# Side-chain swaps in a nanobody against citrate lyase acyl carrier protein

The target was the citrate lyase acyl carrier protein of Desulfovibrio.

Target sequence: MSARISALAGTLESNDILITISSVDGGANSVSLSSIVINQFGPAIRAVIDQCLASSGLSGVEVTAQDKGALECTIKARMETAIARYKEKM

Starting nanobody, numbered sequentially along the chain: QVQLVESGGGLVQAGGSLRLSCAASGFTGPIEISAWFRRAPGKEREFVAAISWSSGSTFYTDSVKGRFTISRDHAKNTVSLQMNSLRPEDTAVYYCATEESYTTADYWGQGTRVTVSA

The predicted pose of the binder on its target:
């Protein structure tokens, strides 16, 4: 009886990012990132997502992100919203 | 009460087409984002496509670009996914997700099954 939890936050507008957090089997977290600036900023975007996820205390989740050039503060805000929505469903 | 109902799934041969629909009801405010996700047997849920209701901006995962088209219909509160040139690896349960404007709420449907046979 595996209830799947998913939560969504963000938009597809310029300078925004769409974040999804989904439960997975197992304890490891993972991140899948698509970005229009992946070559220049992929590692930096990934690091912000990883930090937010580490601070959340969540385990057993996959984060997917579709970035359209979001600033770091926007990435943090959307991650925090998605995490909060995910936790409300736990 | 908010409901998202997916339909249009089924069995199709490789190279064929299907059109999925997601009917939304019970929202008190405007819809901001609708998206399709899929979950293949033995795999985790993955992003497929999304559309902004206000601007019509779209985003597609690389594996479906040029084959799938997401669209929205304001009059029917429906988002659709036209899937052409289907491949066996497109076999999955497809889920509709929607974010309502000006709230902290997101919603997910129960899914519709798509099977693509070789």
């Amino acid at each position: 009886m595996s209830a799947r939890i998913s939560a969504l936050a963000g938009t597809l507008e310029s300078n925004d990012i769409l974040i999804t957090i989904s439960s997975v089997d197992g304890g490891a977290n993972s991140v899948s990132l698509s970005s229009i600036v992946i070559n220049q900023f992929g590692p930096a975007i990934r690091a912000v997502i990883d930090q937010c996820l580490a601070s959340s205390g969540l385990s057993g989740v996959e984060v997917t992100a579709q970035d359209k050039g979001a600033l770091e503060c926007t990435i943090k805000a959307r991650m925090e919203t998605a995490i909060a929505r995910y936790k409300e469903k736990m | 009460q908010v409901q998202l109902v997916e339909s249009g799934g089924g069995l199709v041969q490789a190279g064929g087409s299907l059109r999925l629909s997601c009917a939304a009801s019970g929202f008190t405010g405007p819809i901001e984002i609708s998206a399709w996700f899929r979950r293949a047997p033995g795999k985790e849920r993955e992003f497929v496509a999304a559309i902004s209701w206000s601007s019509g901006s779209t985003f597609y995962t690389d594996s479906v670009k040029g084959r799938f088209t997401i669209s929205r219909d304001h009059a029917k509160n429906t988002v659709s996914l036209q899937m052409n040139s289907l491949r066996p690896e497109d076999t999955a349960v497809y889920y509709c997700a929607t974010e309502e404007s000006y709230t902290t709420a997101d919603y997910w449907g129960q899914g519709t099954r798509v099977t693509v046979s070789a």

All structures and effects on binding described here were predicted by computation, not measured.

## Histidine in place of Ile33

The first trial put histidine in place of Ile33, a residue of the binder's CDR1 loop that rested against target Thr11, Leu12 and Leu18. Predicted affinity was far lower than for the parent (the best design so far, here the starting one). No reliable bound arrangement emerged, perhaps because a rigid, polar ring fitted poorly beside the two leucines.

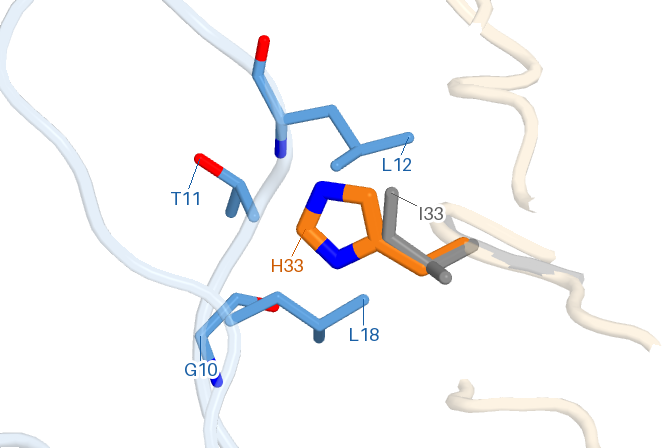
Histidine (orange) in place of Ile33 (gray), overlaid on the parent's pose, with target Gly10, Thr11, Leu12 and Leu18 in blue. Only one of the repeated predictions is pictured each time, with dashes for its possible hydrogen bonds; the discussion ignores those that don't recur across predictions.

## Isoleucine in place of Asp106

In CDR3, binder Asp106 lay against target Ala7 and Leu8, hydrogen-bonded to the Leu8 backbone and formed a salt bridge with Lys89. Isoleucine in its place was predicted to destabilize the complex greatly. The variant could not be positioned with confidence, plausibly because a hydrocarbon side chain can supply neither polar interaction.

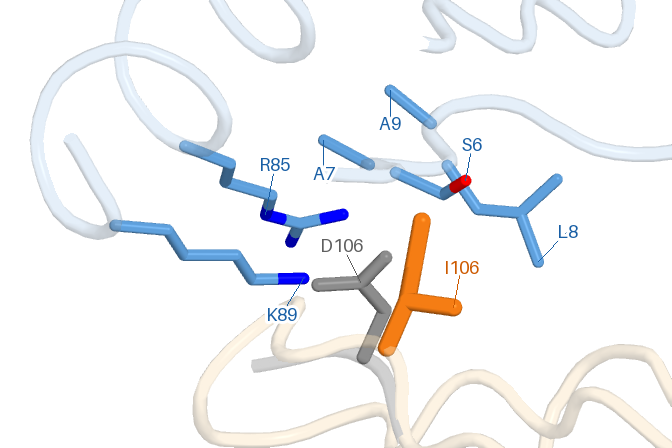
Isoleucine in place of Asp106, overlaid on the parent's pose near target Ala7, Leu8 and Lys89.

## Tryptophan in place of Asp106

Tryptophan in place of Asp106 presented a large aromatic ring where the binder's carboxylate had engaged target Leu8 and Lys89. This swap was predicted to weaken binding severely, and its docking was uncertain. Extra surface apparently could not compensate for the missing charge and hydrogen-bond acceptor.

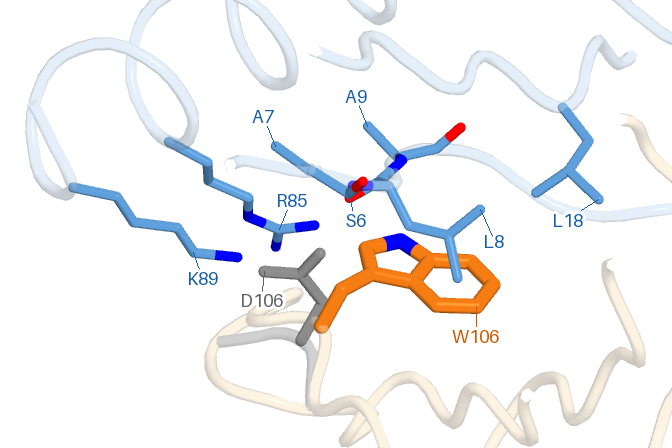
Tryptophan in place of Asp106, overlaid on the parent's pose near target Leu8, Leu18, Arg85 and Lys89.

## Threonine in place of Ile33

Threonine in place of Ile33 kept a branched binder side chain beside target Thr11, Leu12 and Leu18, but made it smaller and more polar. Predicted affinity was much higher, and this variant became the parent. Thr33 still touched target Leu18 and now hydrogen-bonded to the backbone of Gly10. Elsewhere, binder Ser52 and Ser57 gained hydrogen bonds to the target's Leu12 backbone, and binder Glu99 settled against target Arg85. The compact, hydroxyl-bearing residue probably satisfied a backbone group while letting neighbouring loops sit closer.

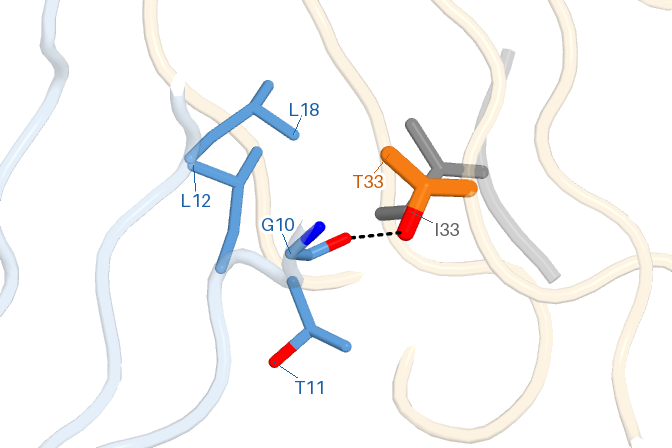
Threonine in place of Ile33, with target Gly10, Thr11, Leu12 and Leu18.

## Glutamate in place of Ala105

Binder Ala105, in CDR3, only grazed target Arg85. Glutamate in its place was predicted to weaken binding greatly. Despite their opposite charges, the glutamate and arginine remained in marginal contact, so the swap may have added bulk and a desolvation cost with no salt bridge in return.

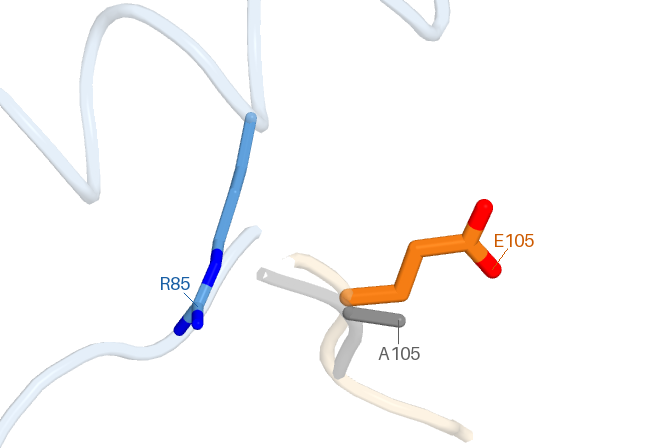
Glutamate in place of Ala105, with target Arg85.

## Valine in place of Thr98

Valine in place of Thr98 exchanged a hydroxyl for a methyl group at a CDR3 position that scarcely reached target Leu8. Predicted affinity was essentially unchanged, and the parent was kept. Valine was equally peripheral and similar in shape, which may explain the tolerance, although binder Ala50 lost contact with target Leu12 and binder Ser52 lost its hydrogen bond to target Glu13.

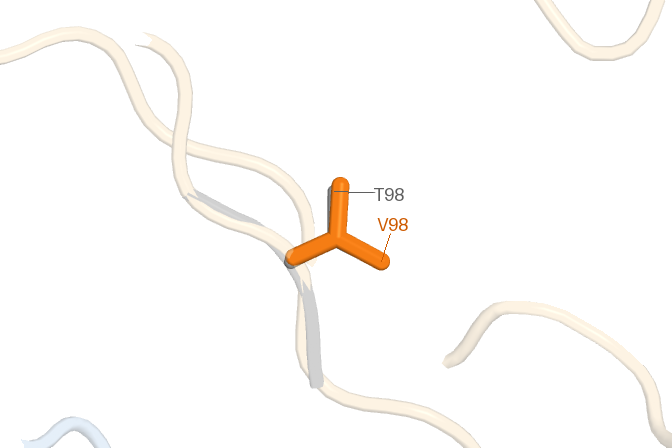
Valine in place of Thr98, with no target residue near enough to be drawn.

## Leucine in place of Ser52

Ser52, in the binder's CDR2, hydrogen-bonded to target Glu13 and to the backbone of Leu12. With leucine in its place, the complex was predicted to be far less stable. No dependable binding geometry was found; leucine lacks the hydroxyl and probably needed more room than this target loop allowed.

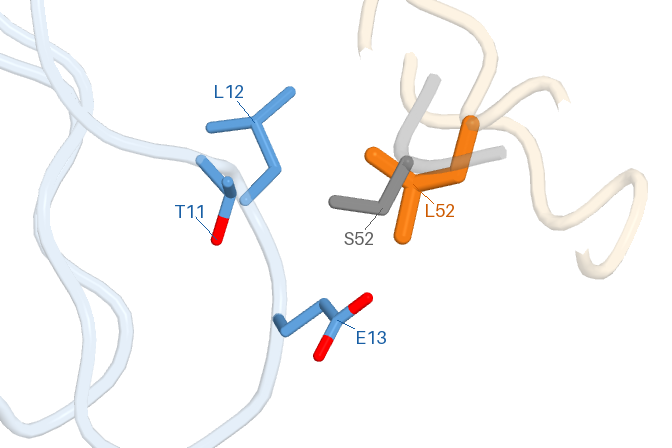
Leucine in place of Ser52, with target Thr11, Leu12 and Glu13.

## Arginine in place of Ser52

Arginine in place of Ser52 set a positive charge where the binder's serine had bonded to target Leu12 and Glu13. Predicted affinity fell steeply, and the model gave no convincing complex. Although arginine can pair with glutamate, its length presumably ruled out the close approach that serine permitted.

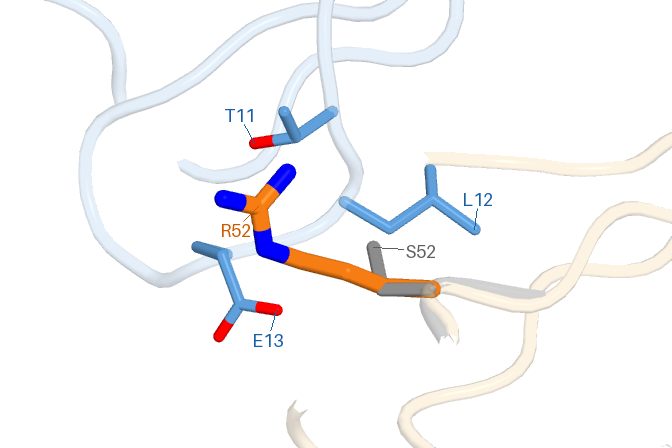
Arginine in place of Ser52, overlaid on the parent's pose near target Thr11, Leu12 and Glu13.

## Tryptophan in place of Thr104

The parent's Thr104, in CDR3, hydrogen-bonded through its backbone to target Arg85. Tryptophan in its place was predicted to destabilize the complex. That bond gave way to a glancing contact, and the links from binder Ala50 to target Leu12 and from binder Ser52 to target Glu13 disappeared, though binder Trp108 gained contact with target Ala7. The bulky ring may have shifted the loop, showing how a side-chain swap can cost a backbone bond.

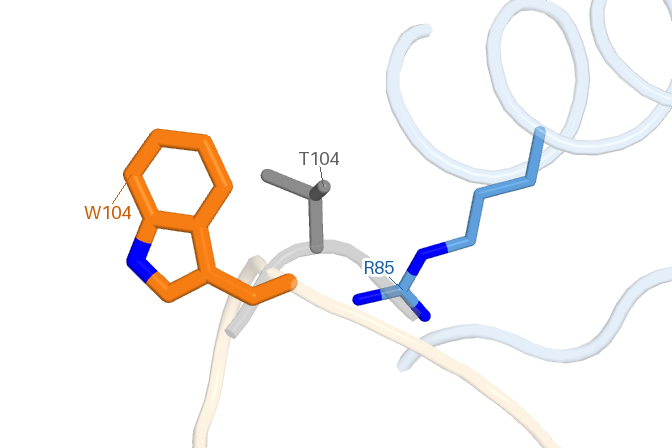
Tryptophan in place of Thr104, with target Arg85.

## Asparagine in place of Phe59

Binder Phe59, in CDR2, spread its ring across target Leu12, Ser34, Gln66 and Lys68. Asparagine in its place left predicted affinity about the same and was not carried forward. Asn59 retained contact with Leu12 and hydrogen-bonded to Gln66, while binder Ser57 lost its bond to the target's Leu12 backbone. The new polar interaction may have roughly offset the losses.

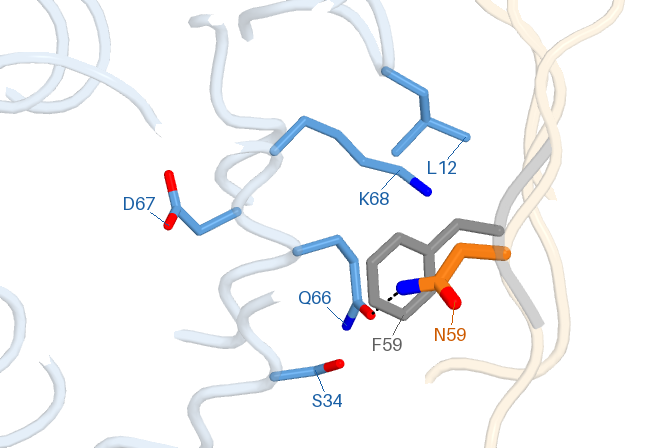
Asparagine in place of Phe59, with target Leu12, Ser34, Gln66 and Lys68.

## Arginine in place of Phe59

Arginine in place of Phe59 brought a long, charged binder side chain to the same patch of target Leu12, Ser34, Gln66 and Lys68. Binding was predicted to be much weaker, with no trustworthy placement of the nanobody. Repulsion from Lys68, together with loss of the ring's packing, was a possible cause.

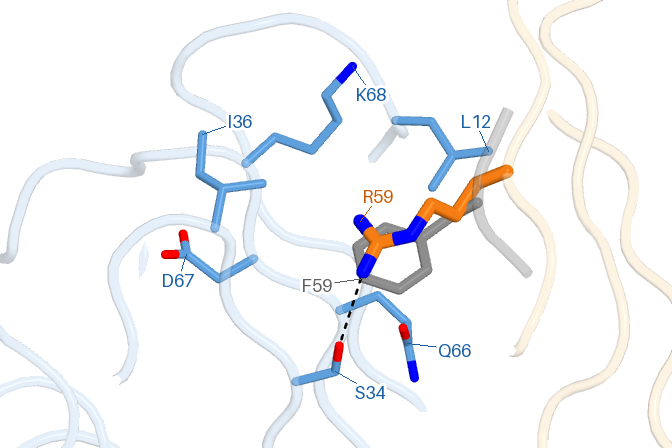
Arginine in place of Phe59, with target Leu12, Ser34, Ile36, Gln66 and Lys68.

## Threonine in place of Ser57

Ser57 of the binder's CDR2 touched target Leu12 and hydrogen-bonded both to its backbone and to Lys68. Threonine in its place lowered predicted affinity. Although the hydroxyl was preserved, Thr57 merely brushed those two residues, suggesting that the added methyl group kept it from its bonding position.

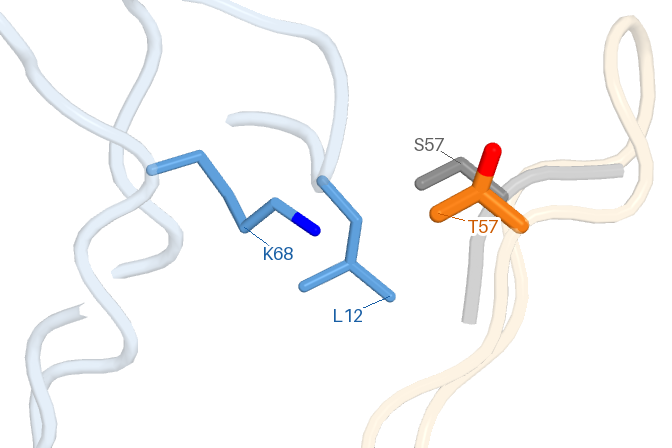
Threonine in place of Ser57, with target Leu12 and Lys68.

## Tyrosine in place of Ala105

Tyrosine in place of Ala105 added an aromatic ring where the binder had only faint contact with target Arg85. The swap was predicted to weaken binding. Tyr105 did little more than skim target Arg85 and Glu88, although binder Trp108 picked up contact with target Ala7. The ring seemed to find no surface that repaid the cost of accommodating it.

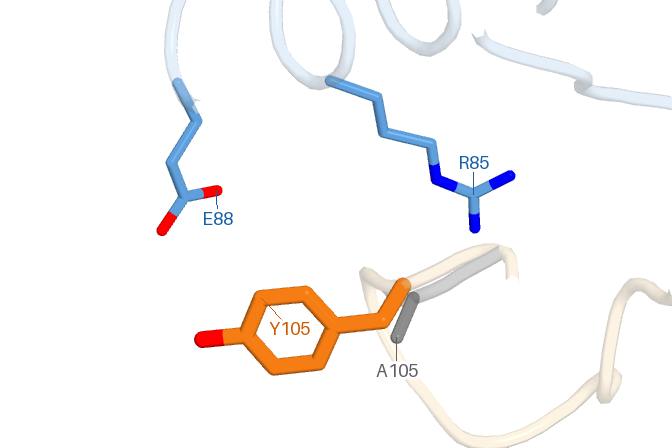
Tyrosine in place of Ala105, with target Arg85 and Glu88.

## Valine in place of Asp106

In this parent, binder Asp106 contacted target Ala7, Leu8 and Arg85, with its bond to the Leu8 backbone and its salt bridge to Lys89 intact. Valine in its place gave far lower predicted affinity and no well-defined bound state. Since valine is close to aspartate in size, the missing carboxylate was a likelier explanation than bulk for all three swaps here.

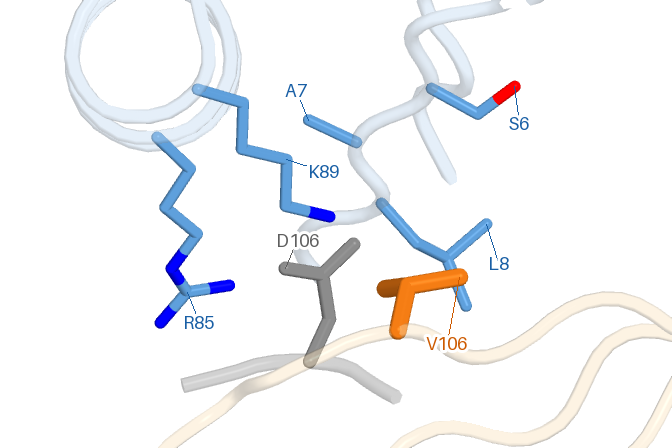
Valine in place of Asp106, with target Ala7, Leu8, Arg85 and Lys89.

## Isoleucine in place of Phe59

Isoleucine in place of Phe59 kept the binder hydrophobic opposite target Leu12, Ser34, Gln66 and Lys68. It was predicted to destabilize the complex strongly. Ile59 reached only Leu12 and Gln66. Binder Ser52 and Ser57 lost their bonds to the target's Leu12 backbone, Ser57 also lost its packing there, and binder Glu44 came near the like-charged target Glu62. A side chain branched close to the backbone may have displaced CDR2 without offering asparagine's compensating hydrogen bond.

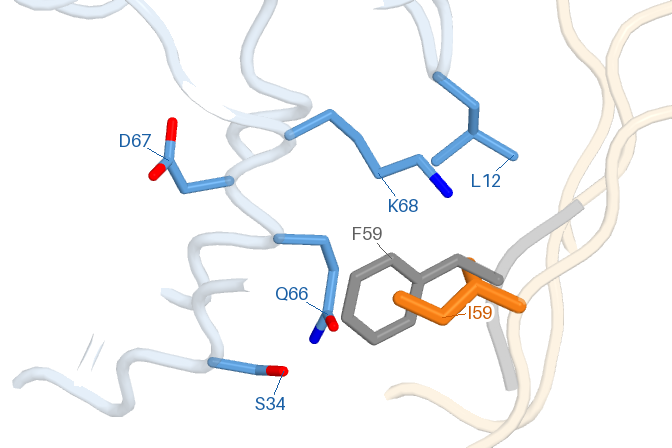
Isoleucine in place of Phe59, with target Leu12, Ser34, Gln66 and Lys68.

## Lysine in place of Thr33

Binder Thr33 bonded to the backbone of target Gly10 and leaned on Leu18. With lysine in its place, predicted affinity dropped sharply and the binding mode was unresolved. Like histidine, lysine was probably too large for this site, and its charge would be costly to bury.

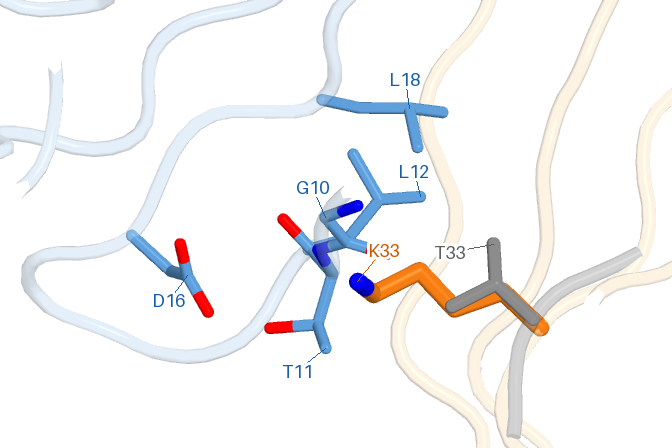
Lysine in place of Thr33, overlaid on the parent's pose near target Gly10, Leu12, Asp16 and Leu18.

## Tryptophan in place of Ala105

This trial put tryptophan in place of Ala105, the small binder residue at the fringe of target Arg85. The complex was predicted to be much less stable and could not be modelled with confidence. Crowding of CDR3 was a reasonable inference, consistent with the milder penalty for tyrosine.

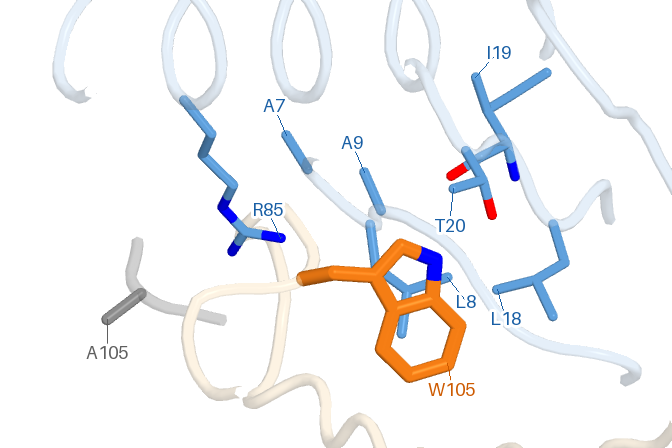
Tryptophan in place of Ala105, overlaid on the parent's pose near target Leu8, Leu18, Thr20 and Arg85.

## Aspartate in place of Ala105

Aspartate in place of Ala105 offered a short acidic side chain where the binder's alanine had hardly met target Arg85. Predicted affinity was lower. Contact with the arginine stayed minimal and no salt bridge formed, so the contacts alone did not explain the decline.

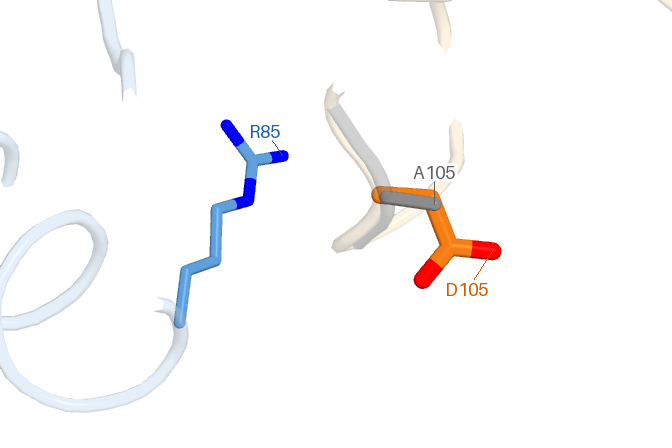
Aspartate in place of Ala105, with target Arg85.

## Glycine in place of Thr103

Binder Thr103, in CDR3, had no persistent contact with the target in the parent. Glycine in its place was predicted to strengthen binding, and the swap was retained. The Gly103 backbone hydrogen-bonded to target Arg85, as the Thr103 backbone had in the starting design. Glycine's wider range of backbone angles probably let the loop make this bond alongside the one from binder Thr104.

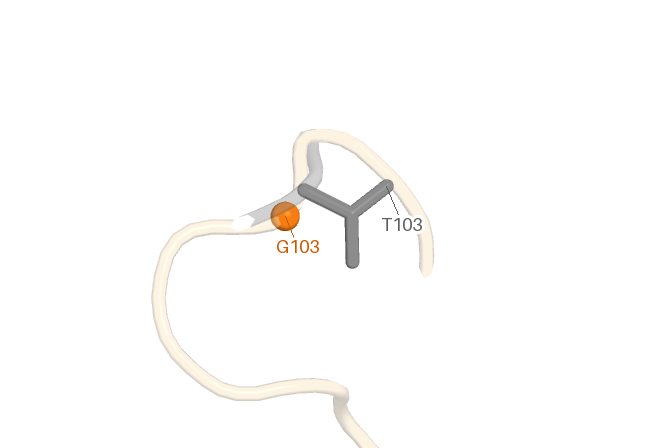
Glycine in place of Thr103, with no target residue near enough to be drawn.

## Threonine in place of Ile33 with glycine in place of Thr103

The best design of the series carried these two swaps. Its interface was modelled with confidence, and its predicted affinity was far higher than that of the starting nanobody.

Final sequence: QVQLVESGGGLVQAGGSLRLSCAASGFTGPIETSAWFRRAPGKEREFVAAISWSSGSTFYTDSVKGRFTISRDHAKNTVSLQMNSLRPEDTAVYYCATEESYGTADYWGQGTRVTVSA

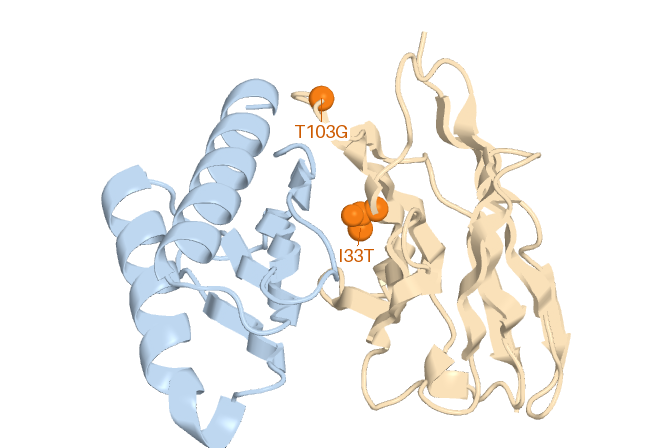
The whole final complex, with the target in pale blue, the binder in pale orange and the side chains that differ from the start as orange spheres.

Opposite the target loop from Gly10 to Glu13, the predictions favored small hydrogen-bonding residues. Threonine was the best residue tried at binder position 33, where it reached both the Gly10 backbone and Leu18 of the target. Serine was preferred at binder positions 52 and 57, both of which bonded to the target's Leu12 backbone. Binder position 59 accepted either phenylalanine's broad packing or asparagine's hydrogen bond to target Gln66, whereas isoleucine and arginine were strongly disfavored.

In the binder's CDR3, the predictions favored aspartate at 106, linking the target's Leu8 backbone and Lys89. They also favored a loop that held target Arg85 through the backbones of binder Gly103 and Thr104 and a salt bridge from binder Glu99. The framework residues Phe37, Arg39, Glu44, Arg45, Phe47 and Trp108 extended the interface over the target's strands and adjoining loops, but were never varied, so their preferences remained untested.

The swaps to avoid, on these predictions, were hydrophobic replacements for binder Asp106, histidine or lysine at 33, and larger side chains at 52, 57, 104 and 105. Placing an opposite charge near target Glu13 or Arg85 did not help at the positions tried. Overall, the modelled target favored compact side chains and backbone hydrogen bonds over added bulk.